# A helical minibinder against an archaeal Trm112 family protein

The surface covered by this binder, on a Trm112 family protein from a Nitrosopumilales archaeon, is largely hydrophobic. It includes a methionine-rich amino terminus and a stretch of isoleucines, leucines and prolines, with acidic side chains and lysines nearby. The 69-residue binder meets it mainly through its first and third helices.

Target sequence: MNKKMMDMLVCPIDKHFPLEIFEVKSKEESVEEGVLYCTQCSRFYPIIEEIPILLPDDLRDKKQDMDFLKNHQEKLPEKIVKQASPWHL

Starting binder sequence: MKVEKVIEFYRRLQDAVDTLSAEELEELAEDAFRELTEDFSEEEARQLGESVAIFFEWIRALAEERERQ

All structures and binding effects described here come from computation, not from measurement. Each variant is made from the incumbent, the best design so far, and compared with it.

## Helix 3 and the target's hydrophobic surface

With Trp58Tyr, predicted affinity increases greatly. The binder's tryptophan lies against target Asn2, Lys4, Met5 and Met8. Tyrosine keeps Asn2 and Met5, reaches target Met1, Leu9 and Pro52, and hydrogen-bonds to the Asn2 backbone. The smaller, hydroxyl-bearing ring seems to fit this patch better, though the binder also shifts, bringing its Tyr10 into a hydrogen bond with the backbone of target Leu54. This variant becomes the incumbent.

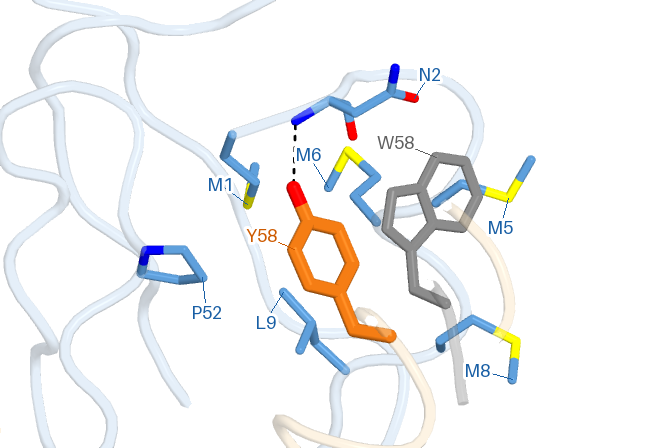
Trp58Tyr, with the old side chain gray, the new one orange, and target residues including Met1, Asn2, Met5, Leu9 and Pro52 blue. Throughout, dashed lines are the polar contacts of just the one model drawn; the discussion ignores those that don't recur across predictions.

Ser51Ala leaves predicted binding essentially unchanged, and serine stays. Either small side chain touches target Leu54, suggesting that the serine hydroxyl adds little here.

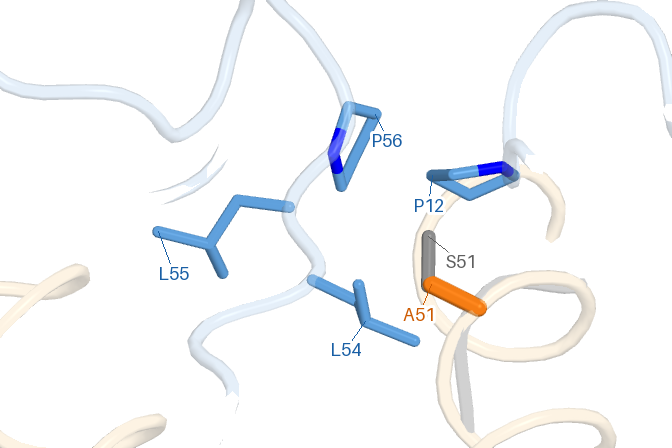
Ser51Ala beside target Pro12, Leu54, Leu55 and Pro56.

The Leu62Phe variant is far inferior by the score. Leucine contacts target Asn2 and Met5, whereas phenylalanine keeps only Asn2, and the salt bridge from binder Glu65 to target Lys4 disappears. A rigid ring may be too bulky for this part of helix 3.

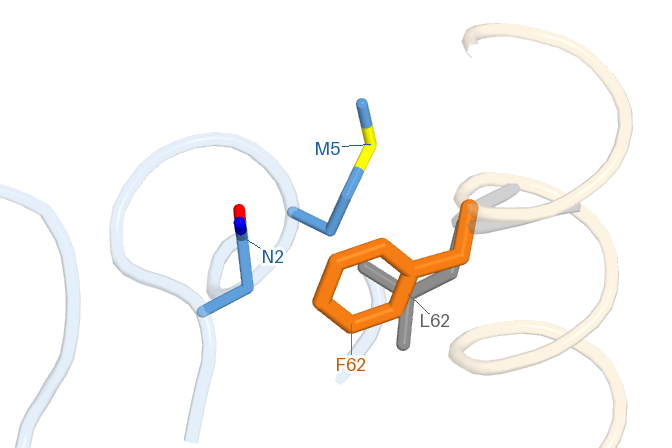
Leu62Phe beside target Asn2 and Met5.

## Helix 1 along the isoleucine-rich stretch

Arg11His sharply reduces predicted binding. Histidine still touches target Ile51, but offers target Glu49 a hydrogen bond in place of arginine's salt bridge. Binder Tyr10 and Gln14 also lose contacts. The shorter, mostly neutral histidine probably lacks the reach and charge that suit this acidic spot.

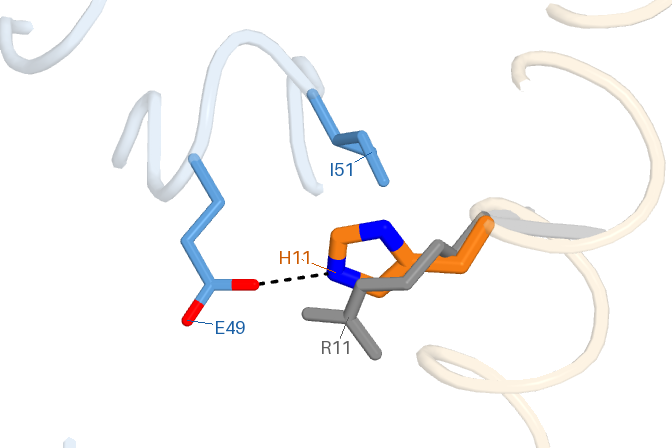
Arg11His with target Glu49 and Ile51.

The Val3Ile variant is expected to be a weaker binder. The larger side chain retains target Asp61 and adds Leu55, but binder Tyr10 no longer rests against target Ile53 and Leu54, and binder Phe40 leaves target Leu59. The local gain appears to cost a better fit elsewhere.

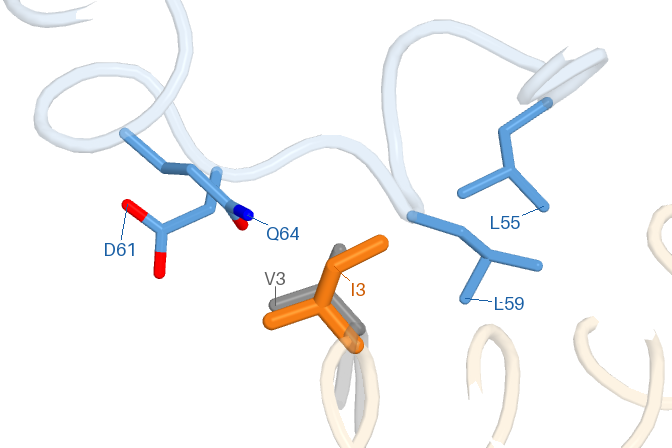
Val3Ile among target Leu55, Leu59, Asp61 and Gln64.

Predicted affinity decreases steeply with Lys2Phe. Both side chains touch target Leu59, so the local contact does not explain the result. A possible cause lies further along the helix, where binder Tyr10 loses its packing with target Ile53 and Leu54 and its hydrogen bond to the Leu54 backbone.

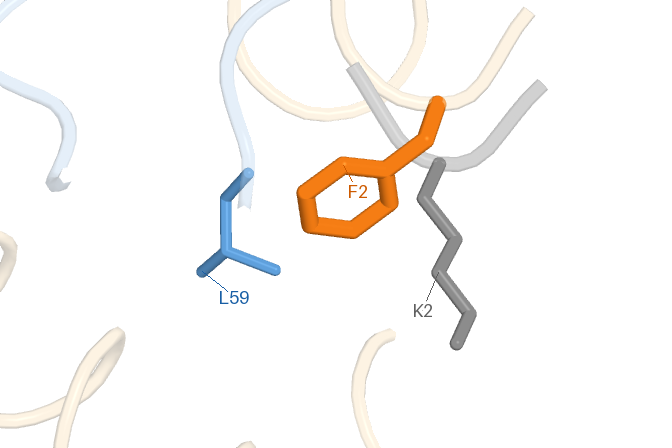
Lys2Phe next to target Leu59.

Ile7Val is about level with the incumbent by the score and is not adopted. Valine reaches target Ile53 as isoleucine does, although binder Phe55 loses touch with target Ile51. Either branched hydrophobic residue seems adequate.

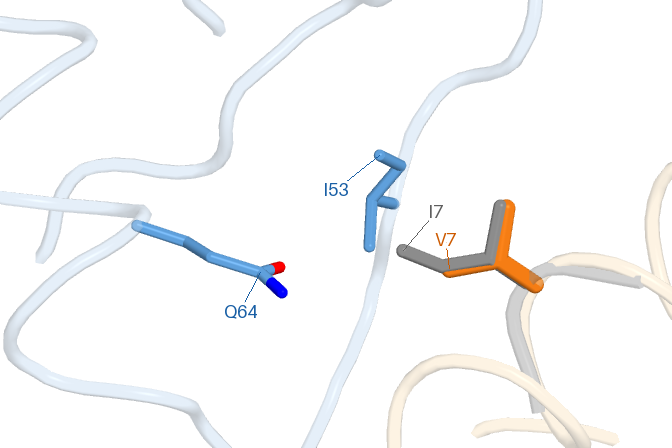
Ile7Val with target Ile53 and Gln64.

## The methionine patch and the central contacts

Ala61Arg makes the design far inferior by the score. Arginine touches target Met5 and Met8, as alanine does, but binder Ile54 loses target Leu54, and binder Tyr58 loses its packing with target Asn2 and Pro52. Fitting a long, charged side chain against the methionines may unseat the rest of helix 3.

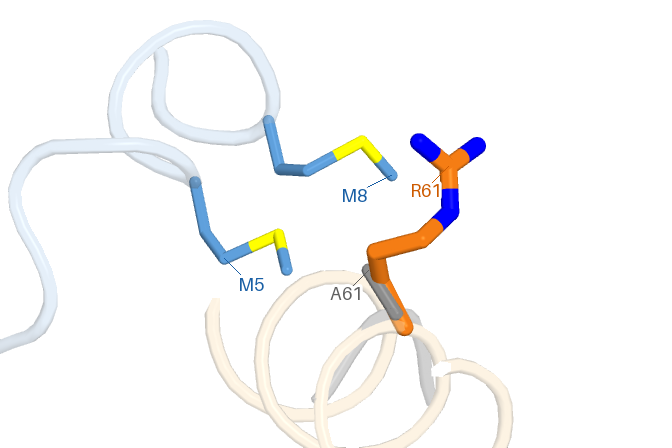
Ala61Arg facing target Met5 and Met8.

Together, Ile54Asn and Tyr58Gly greatly reduce predicted binding. Isoleucine lies against target Leu9, Val10, Pro12 and Leu54; asparagine keeps Leu9 and hydrogen-bonds to the backbone of target Met8 and Val10. Glycine gives up the tyrosine's network and only grazes target Met5 and Met8. The new polar bonds apparently cannot replace the lost hydrophobic surface, and glycine may also loosen the helix, but each mutation's share is unknown.

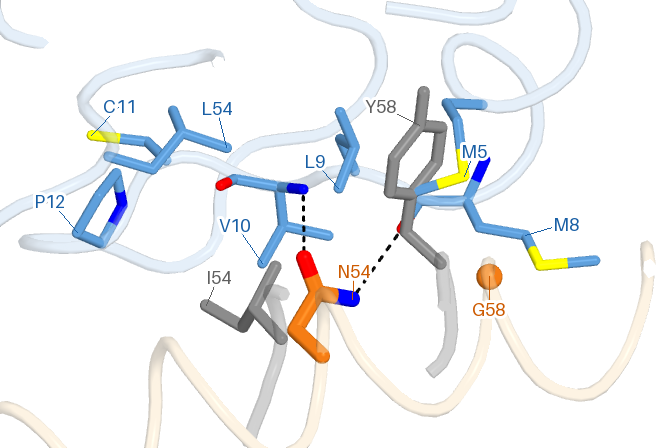
Ile54Asn and Tyr58Gly with target Met5, Met8, Leu9, Val10, Pro12 and Leu54.

A variant pairing Tyr10Ile with Ser51Met is expected to be a much weaker binder. Tyrosine spans target Ile51, Ile53 and Leu54 and bonds to the Leu54 backbone, while isoleucine, shorter and without a hydroxyl, reaches only Ile51. Methionine keeps serine's contact with target Leu54, and the binder changes position. Loss of the tyrosine, added bulk at binder position 51, or both could be responsible.

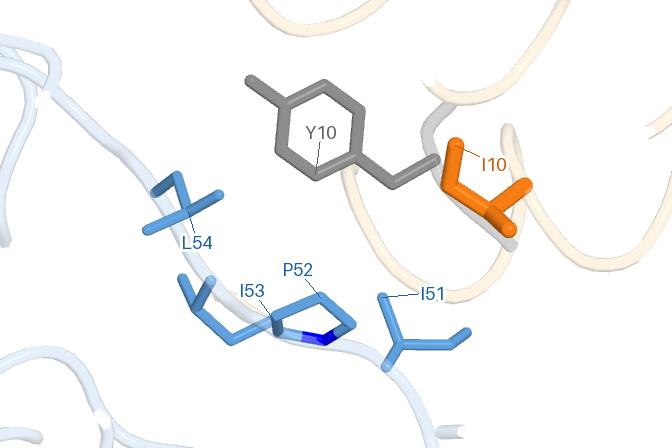
Tyr10Ile along target Ile51, Pro52, Ile53 and Leu54.

With Ala61Asp, predicted affinity decreases greatly. Alanine's contacts with target Met5 and Met8 vanish, and aspartate finds no lasting partner. Elsewhere, binder Glu44 comes close to the like-charged target Asp58, and binder Tyr10 loses its backbone hydrogen bond. As with arginine, charge seems ill suited to this nonpolar patch.

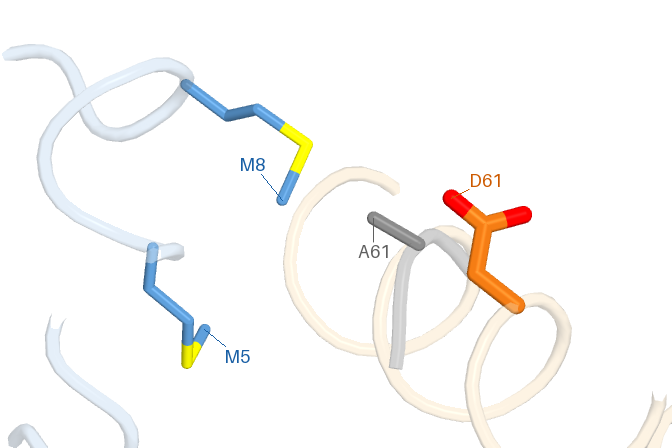
Ala61Asp facing target Met5 and Met8.

## The periphery of the interface

Phe40Trp, in a binder loop, is inferior by the score. Either ring touches target Leu59, but with tryptophan, binder Gln47 loses target Pro56 and binder Tyr10 loses its packing with target Ile53 and Leu54. The larger ring finds no new partner and may displace nearby contacts.

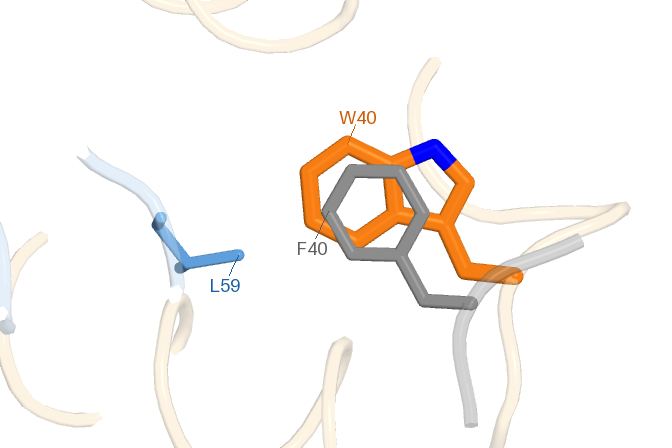
Phe40Trp next to target Leu59.

Predicted binding is much reduced when Lys2Gln accompanies Leu62Phe. Glutamine exchanges lysine's contact with target Leu59 for hydrogen bonds to target Asp61 and Gln64, and phenylalanine this time retains both target Asn2 and Met5. Binder Ile7 and Tyr10, however, lose target Ile53. Since Leu62Phe fares poorly alone, glutamine need not be harmful; it simply fails to rescue the variant.

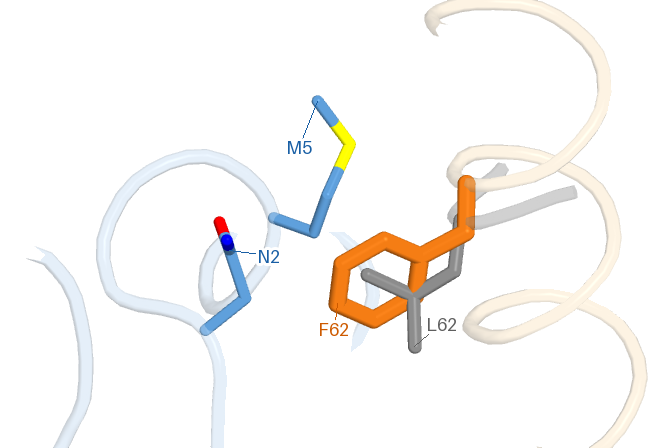
Leu62Phe in the paired variant, with target Asn2 and Met5.

The combination of Ala61Thr and Glu65Leu is far inferior by the score. Both positions still touch target Met5, but threonine lacks alanine's contact with target Met8, and leucine cannot make glutamate's salt bridge to target Lys4. Either loss could matter, as could threonine's lower preference for helices.

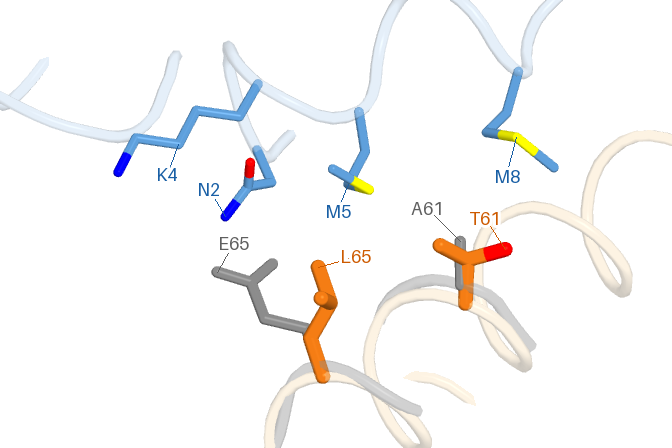
Ala61Thr and Glu65Leu with target Asn2, Lys4, Met5 and Met8.

## The target loop around Glu50 and Ile51

Gln14Ile, in helix 1, brings a large decrease in predicted affinity. Glutamine's hydrogen bond to the backbone of target Glu50 gives way to a nonpolar contact with target Ile51. Binder Tyr10 and Ser51 both lose their packing with target Leu54, suggesting that the branched side chain disturbs the fit beyond its own site.

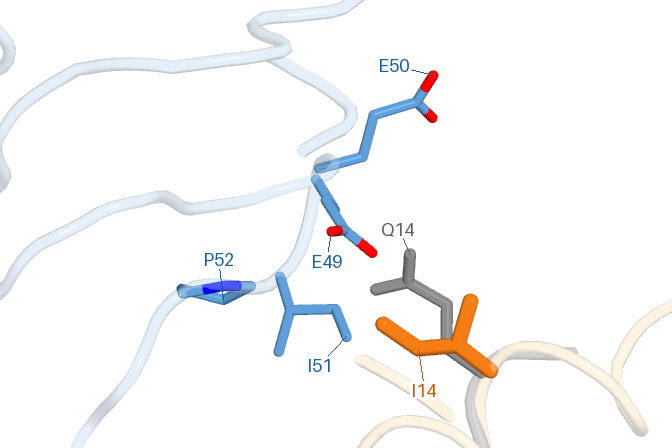
Gln14Ile beside target Glu49, Glu50, Ile51 and Pro52.

With Gln14His and Glu50Pro in the binder, predicted binding is improved, and both mutations pass into the new incumbent. Histidine also trades the backbone hydrogen bond for contact with target Ile51, so that trade alone cannot explain the gain. Proline in helix 3, like the glutamate before it, only brushes target Pro12 and Lys15. New hydrogen bonds join binder Arg11 to the backbone of target Glu49 and binder Gln47 to target Asp58. These may reflect better seating of the helices, but neither mutation can be credited separately.

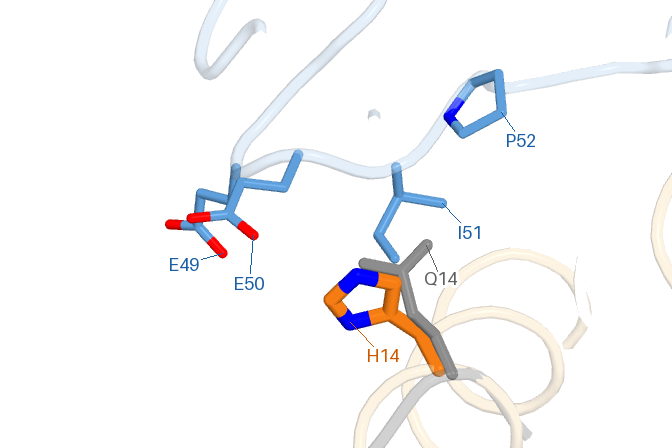
Gln14His beside target Glu49, Glu50, Ile51 and Pro52.

## The inner face of helix 3

Lys5Glu with Ser51Ala makes no appreciable difference to predicted affinity, and neither is carried forward. Binder position 5, in helix 1, has no persistent target contact with either charge. In helix 3, alanine again preserves serine's contact with target Leu54.

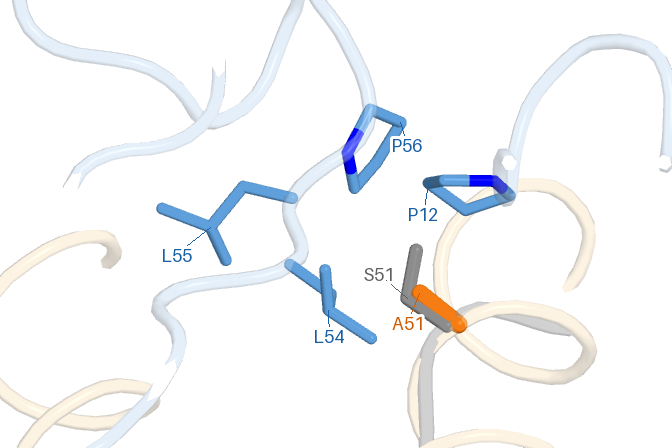
Ser51Ala in the paired variant, with target Pro12, Leu54, Leu55 and Pro56.

The Tyr58Val variant is expected to be a far weaker binder. Valine touches target Met5, Met8 and Leu9, but loses tyrosine's contacts with target Met1 and Pro52 and its hydrogen bond to the Asn2 backbone. Farther away, binder Lys2 and Phe40 lose target Leu59. Hydrophobic character alone seems insufficient without tyrosine's shape and hydroxyl.

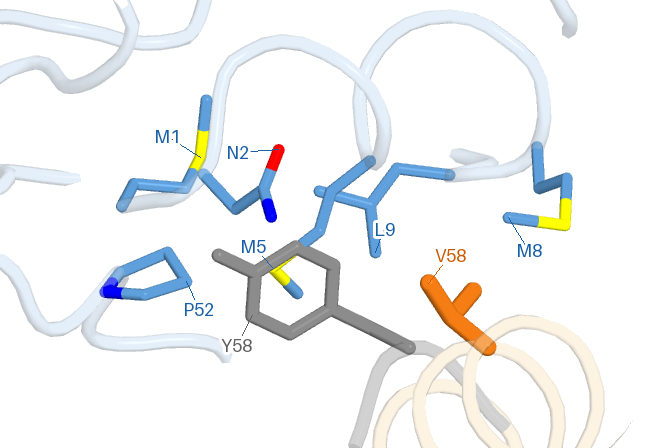
Tyr58Val among target Met1, Asn2, Met5, Met8, Leu9 and Pro52.

## The interface as a whole

The best design overall carries Trp58Tyr, Gln14His and Glu50Pro. It is far superior to the starting design by the score, and its interface is predicted with confidence.

Final binder sequence: MKVEKVIEFYRRLHDAVDTLSAEELEELAEDAFRELTEDFSEEEARQLGPSVAIFFEYIRALAEERERQ

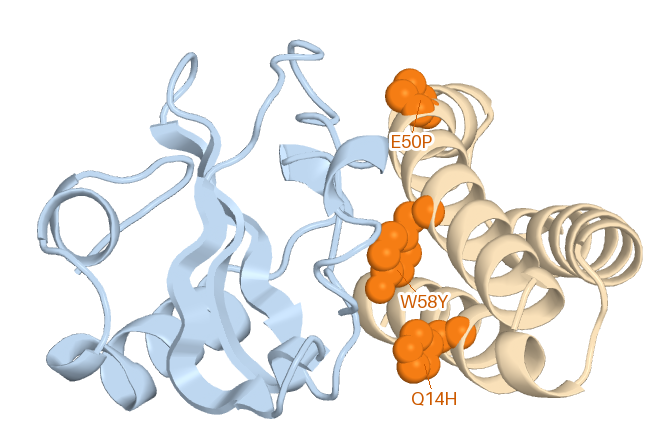
The final complex, with the target pale blue, the binder pale orange, and the side chains that differ from the start as orange spheres.

The predictions favor tyrosines that combine hydrophobic contact with a hydrogen bond to the target backbone. The evidence is strongest for binder Tyr58, at the target's amino terminus. Binder Tyr10 appears to play a similar part at target Leu54: it is never mutated alone, but many inferior variants disturb it. Around these, the favored binder has hydrophobic Ile54, leucine at 62, and positively charged Arg11 opposite target Glu49, with His14 and Pro50 supported as a pair.

The models also prefer a small, nonpolar alanine at binder position 61, and accept serine or alanine at 51 and isoleucine or valine at 7. They disfavor charge against target Met5 and Met8, and the bulkier hydrophobic residues tried at binder positions 2, 3, 40 and 62. On this surface, an added local contact is predicted to be worth little if the central contacts loosen to make room for it.